Substitutions in a nanobody against a Hymenobacter carboxypeptidase regulatory-like domain-containing protein

A loop glutamate, flanked by an aspartate and close to a phenylalanine, was the most distinctive residue of the site on the target, a carboxypeptidase regulatory-like domain-containing protein from Hymenobacter. Every structure and binding effect described here was predicted by computation, not measured.

Target sequence: MLLSVAGFVSCNSERVTSSPSSLRGQEEVRFRAAPGSAPVLVGRVQVVDEAGRFPVAKALVSIDGQAHYTDAFGAYRVPVAPGKHQVVVEHTGMRPARTTVKVEPGDSVQVTFYLRHND

Starting nanobody: EVQLVESGGGLVQTGDSLRLSCAASGSTISNARLAWFRQAPGKQRELVARVFFADYEYYADFAKVRFTISRDTAKQTVYLQMSSLRPEDTAVYYCAVTISGTLYWGQGTQVTVSS

Here is the predicted structure of the unmutated complex.
């Protein structure tokens, strides 16, 4: 479950996004973990191409070598311990994305990945 | 030169089905990325459906249940099957294909759905 962010993603991003090709790699947003809850890595996987941005369902999201998969909306949510986590995102026909995400104690991280087609 | 020609549009009634065709010539579409877009009067062009890979299909919310994109590589034709049509589906429908990184557009076909 992604963080409910109706007000936080509502800046004029549609008009500001001048081209899908300007999106690269990933975007990270840190937020406070709910009291009593483990931190989470949440986010979406999208592919960016000449026609726009599209959610990528059933993308493999490997966190520290353990497999997780995006849902029909390209979303994932994985409880994690505080610390550094290796994240690799893959899908057939797309270039893999990989990054290290640091999760501070008491915080969670939203990471959205923007993949490209593998020509 | 790649050319795309849409056909199959017309005037139909609410609840009808309609199949749009997009005939491609000048290159194969077997490995192409495919799309249908539509543009209603006074509105921006919007995606209807997208296909990349052999079987990954993405549909806009209004199309998820009612529309199906497909291709027939033997006929070099892209299809959009539309069912349960509504007046708000009235638009010019455009076929678009990407071949080797180049995006090609058809001229569009009018679909008009009356009450």

Numbering runs sequentially along each chain, not by an antibody scheme. The glutamate, target Glu50, formed salt bridges with binder Arg33 and Arg50 and touched binder Thr98 and Leu103, while aromatic residues of CDR2 covered the neighboring surface. Each mutant was built on and compared with the reference, the best design so far, and its substitutions were kept only if it ranked higher.

Y58G+L103M ranked below the starting design. Binder Tyr58 in CDR2 had rested on target Phe54 and Pro55, and Leu103 in CDR3 on target Glu50. The mutant could not be placed reliably. Loss of the aromatic ring was a plausible cause, although the methionine may have contributed.

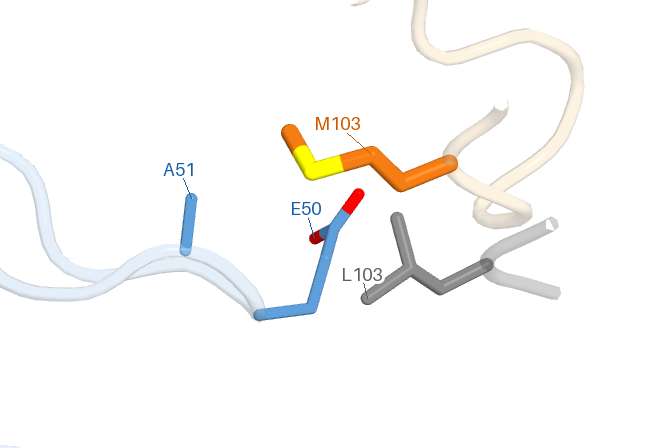
L103M beside target Glu50 and Ala51, with the old side chain gray, the new one orange and target residues blue. Here and below, any dashes link polar atoms that lie close in one sampled model; only those that persist from model to model count as bonds in the text.

F53N+Y56N ranked better and became the reference. In CDR2, Asn53 gave up the phenylalanine's packing against target Thr92, Gly93 and Met94 and only grazed target His91. Binder Asn56 traded a hydrogen bond to the target backbone at Pro55 for one at Ala57 and lay against target Val56 and Ala57. Binder Asp55 gained a salt bridge to target Lys58, suggesting that the smaller polar side chains let the loop settle more favorably.

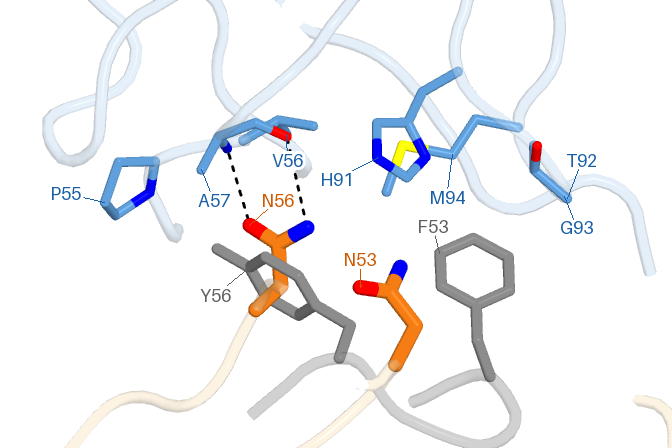
Y56N and F53N with target Pro55 to Ala57 and His91 to Met94.

T98S+I99R+T102Q, all in CDR3, was predicted to be harmful. Binder Ser98 kept the hydrogen bond to target Glu50 but, lacking threonine's methyl group, lost the packing. The new arginine and glutamine only brushed that glutamate in a shifted pose, apparently too little to compensate.

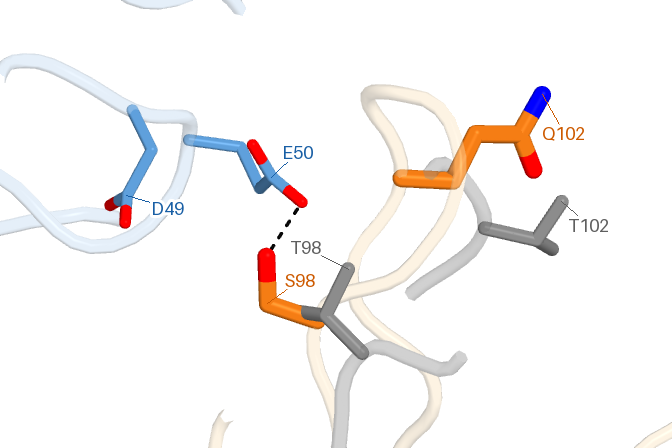
T98S and T102Q near target Asp49 and Glu50, with the old binder laid onto the new pose.

A32R+N56Y+L103Q scored far below the reference. It replaced the asparagine bonded to target Ala57 and the leucine against target Glu50, whereas binder Ala32 had made no steady contact. No dependable pose emerged to show which change mattered.

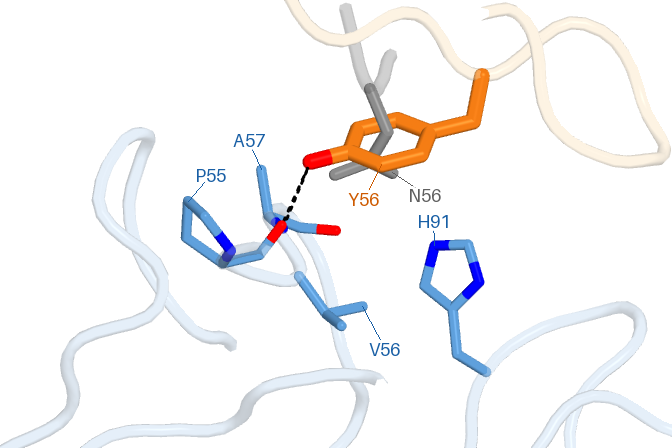
N56Y with target Pro55, Val56, Ala57 and His91.

S100K+G101L+L103R ranked lower. The pose shifted, CDR3 formed backbone hydrogen bonds with target Glu14 and Val16, and binder Arg103 made a salt bridge to target Glu50. Binder Arg50, however, lost its own bridge to that glutamate, and packing on target Ala51 and Val47 was lost. The new contacts seemed a poor exchange for the old.

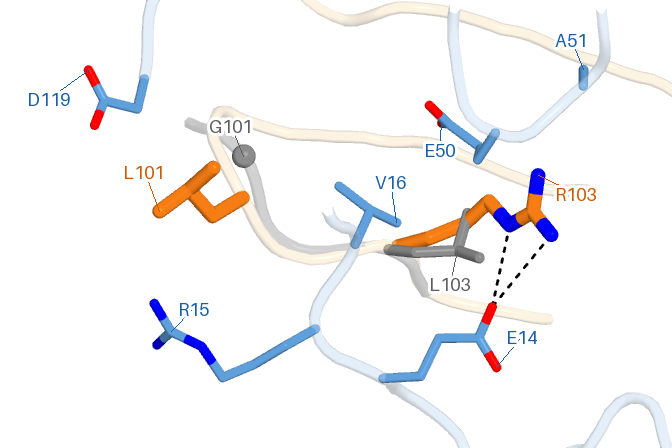
L103R and G101L with target Glu14 to Val16 and Glu50, the old binder overlaid on the new pose.

N53D+N56M+Y58P was expected to reduce affinity sharply. Methionine lacks the amide that binder Asn56 had offered the target backbone, and proline removed the ring lying on target Phe54. Either could have unsettled CDR2, as could the added charge, but the complex was too uncertain to tell.

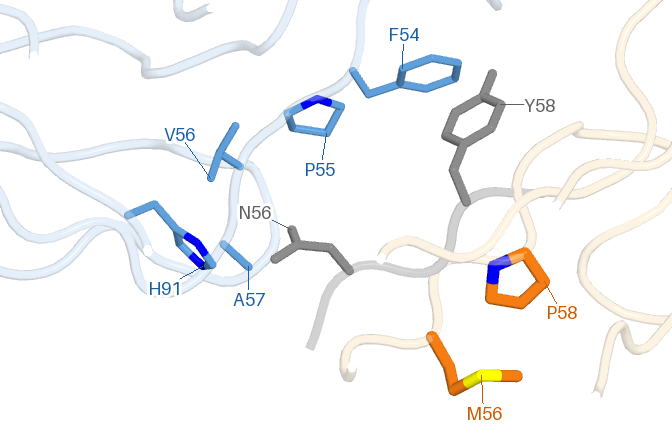
N56M and Y58P near target Phe54 to Ala57, with the mutant laid onto the earlier pose.

F52L+I99R ranked worse. Binder Phe52 had nestled among target Val47, Phe54, Met94 and His117, which the smaller leucine scarcely reached, and binder Arg99 found no steady partner. Binder Arg33 gained a hydrogen bond to target His117, but both it and binder Arg50 lost their salt bridges to target Glu50, a likely cost.

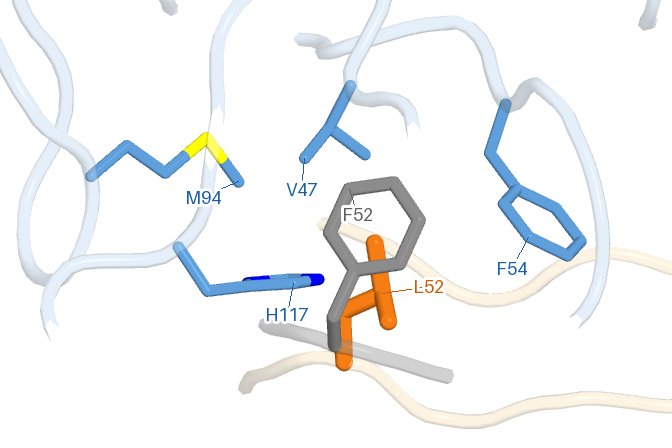
F52L among target Val47, Phe54, Met94 and His117, with the old binder laid onto the new pose.

D55Y+G101K+L103N scored below the reference. Binder Tyr55 still lay against target Lys58 but could not form the salt bridge, and binder Lys101 met target Asp119. In a shifted pose, binder Asn103 left target Glu50 for target Phe8, which the framework also engaged, apparently without making up the losses.

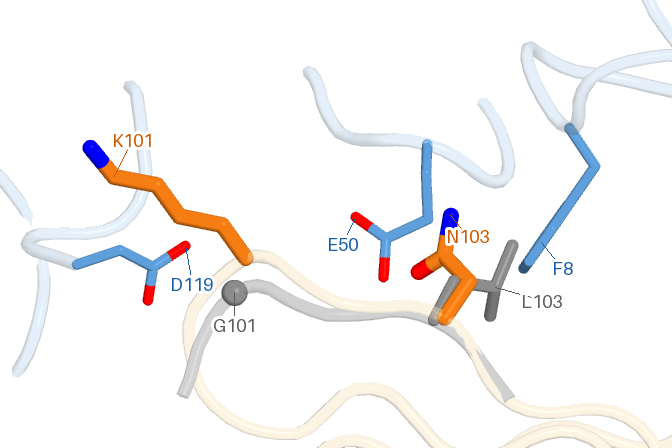
L103N and G101K with target Phe8, Glu50 and Asp119, the old binder overlaid on the new pose.

T98S+L103F was predicted to be harmful. Binder Phe103 covered target Glu50 and Ala51, but binder Ser98 held no steady contact and binder Arg33 lost its bridge to the glutamate. Both serine mutants had thus lost packing at position 98, hinting that the methyl group mattered.

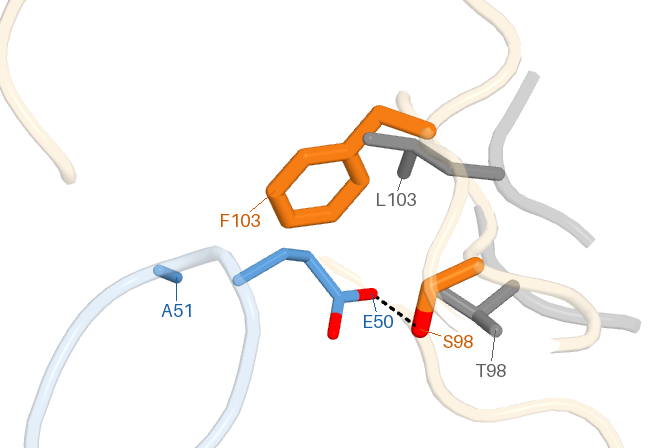
L103F and T98S beside target Glu50 and Ala51.

I99R+L103F ranked lower. The phenylalanine again lay on target Glu50 and Ala51, and the arginine had no steady partner. The pose shifted, but the contacts did not explain the decline.

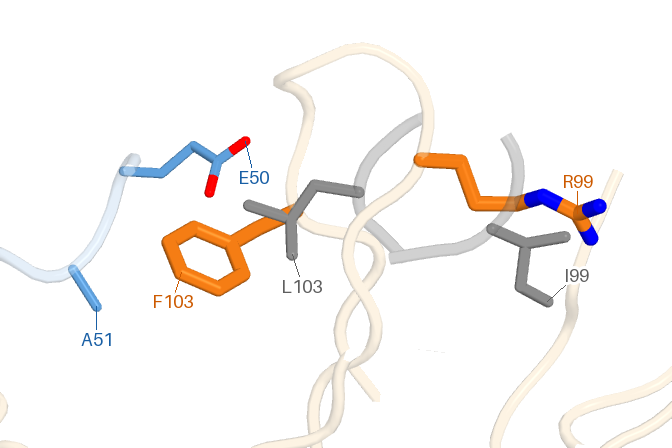
L103F and I99R near target Glu50 and Ala51, with the old binder laid onto the new pose.

L34P+F52L+S100R scored above the reference and replaced it. This time binder Leu52 settled against target Asp49 and Phe54, while neither the CDR1 proline nor the CDR3 arginine made steady contact. Binder Arg33 added a salt bridge to target Asp49 and a hydrogen bond to target His117, and binder Asp55 reached target His91. Unlike in the earlier leucine mutant, the bridges to target Glu50 survived, which may explain the difference.

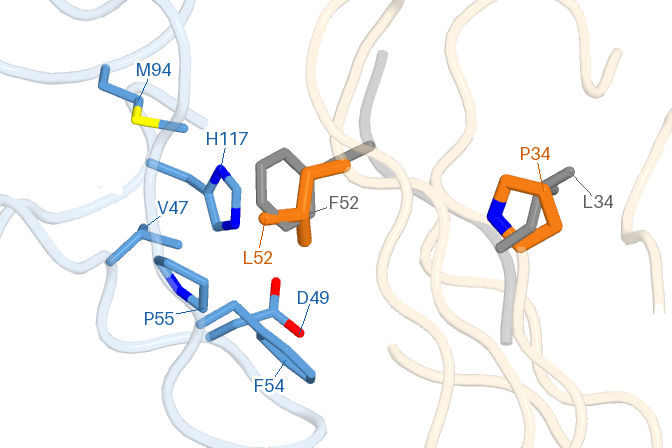
F52L and L34P with target Val47, Asp49, Phe54, Met94 and His117.

I99R+L103F, repeated on the new reference, ranked far worse. The two side chains behaved as before, and binder Asn53 gained a hydrogen bond to the backbone of target Thr92. Binder Arg33, however, lost its salt bridges to target Asp49 and Glu50, which probably outweighed that gain.

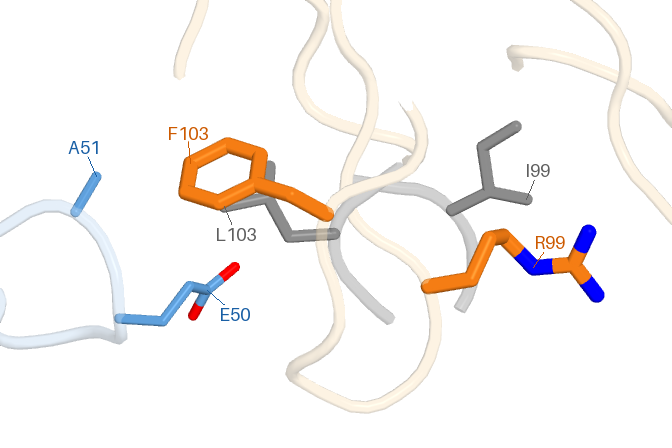
L103F and I99R beside target Glu50 and Ala51.

T28N+E57I+L103F was expected to enhance affinity and was carried forward. Binder Phe103 leaned on target Glu50 as leucine had, and positions 28 and 57 made no steady contact before or after. The contacts left the gain unexplained, although removing a negative charge might suit this acidic site.

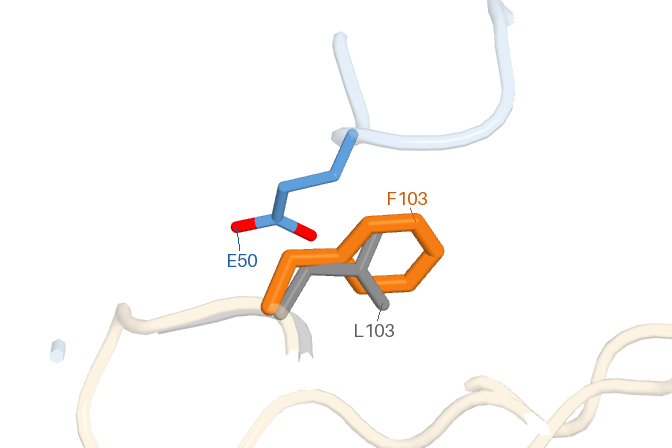
L103F at target Glu50, with the old binder laid onto the new pose.

L52E+R100Y was predicted to be very harmful, and no reliable pose was found. Binder Leu52 had lain against target Asp49 and Phe54, where a glutamate would presumably face both a like charge and a nonpolar ring. The tyrosine also removed a positive charge near target Asp119.

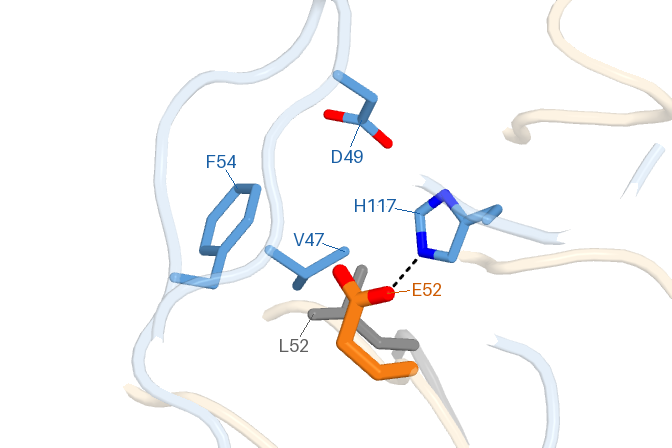
L52E among target Val47, Asp49, Phe54 and His117.

A32Y+I99R ranked higher and became the reference. Binder Tyr32 made no steady contact, and binder Arg99 only skimmed target Glu50 and Asp119. The benefit may have been indirect: binder Arg100 now lay against target Asp119 and bonded to it through its own backbone, and binder Asn53 hydrogen-bonded to the backbone of target Thr92. I99R had previously appeared only in lower-ranked mutants, so it could not be credited alone.

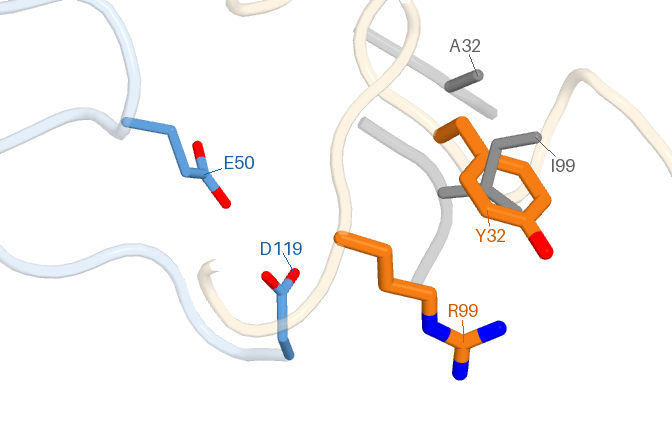
I99R and A32Y with target Glu50 and Asp119.

L52P+T98I+F103T ranked far lower and gave no trustworthy pose. Isoleucine could not supply threonine's hydrogen bond to target Glu50, proline replaced a leucine packed among target Val47, Asp49 and Phe54, and the ring over target Glu50 and Ala51 was gone. Any of these could have been responsible.

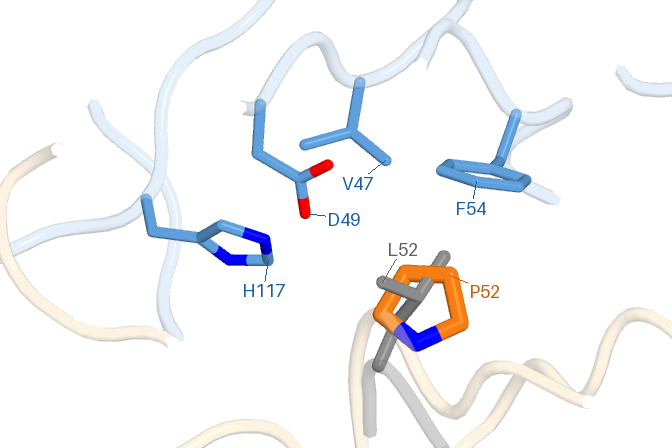
L52P among target Val47, Asp49, Phe54 and His117.

The best design carried T28N+A32Y+L34P+F52L+F53N+Y56N+E57I+I99R+S100R+L103F. It ranked far above the start, and its interface was predicted with confidence.

Final sequence: EVQLVESGGGLVQTGDSLRLSCAASGSNISNYRPAWFRQAPGKQRELVARVLNADNIYYADFAKVRFTISRDTAKQTVYLQMSSLRPEDTAVYYCAVTRRGTFYWGQGTQVTVSS

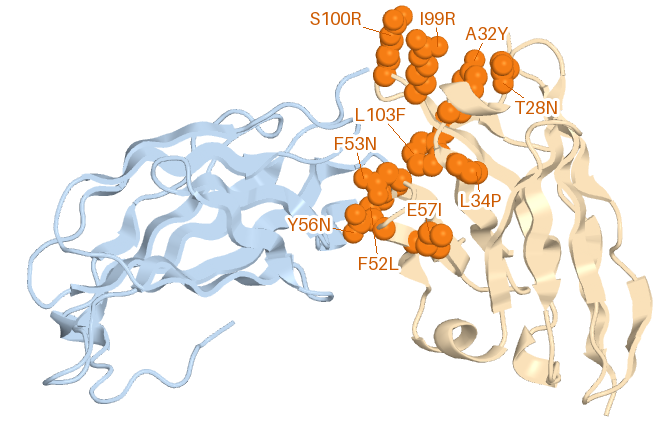
The final complex, with the target pale blue, the binder pale orange and side chains that differ from the start as orange spheres.

Overall, the predictions favored a binder organized around the target's acidic residues. Binder Arg33 and Arg50 bridged target Asp49 and Glu50, with Arg33 also reaching target Asp119. Threonine at binder position 98 and leucine or, depending on the background, phenylalanine at 103 completed the enclosure of the glutamate. Target Phe54 was best served by hydrophobic partners, namely binder Leu47, Tyr58 and leucine or phenylalanine at 52. Small polar side chains at binder positions 53, 55 and 56 suited target His91, Lys58 and the nearby backbone.

The predictions disfavored mutants that put glutamate or proline at binder position 52, removed the ring at 58, replaced the threonine at 98 or placed a polar residue at 103, although none of these changes was tested alone. They also disfavored new contacts gained at the expense of the arginine salt bridges to target Asp49 and Glu50.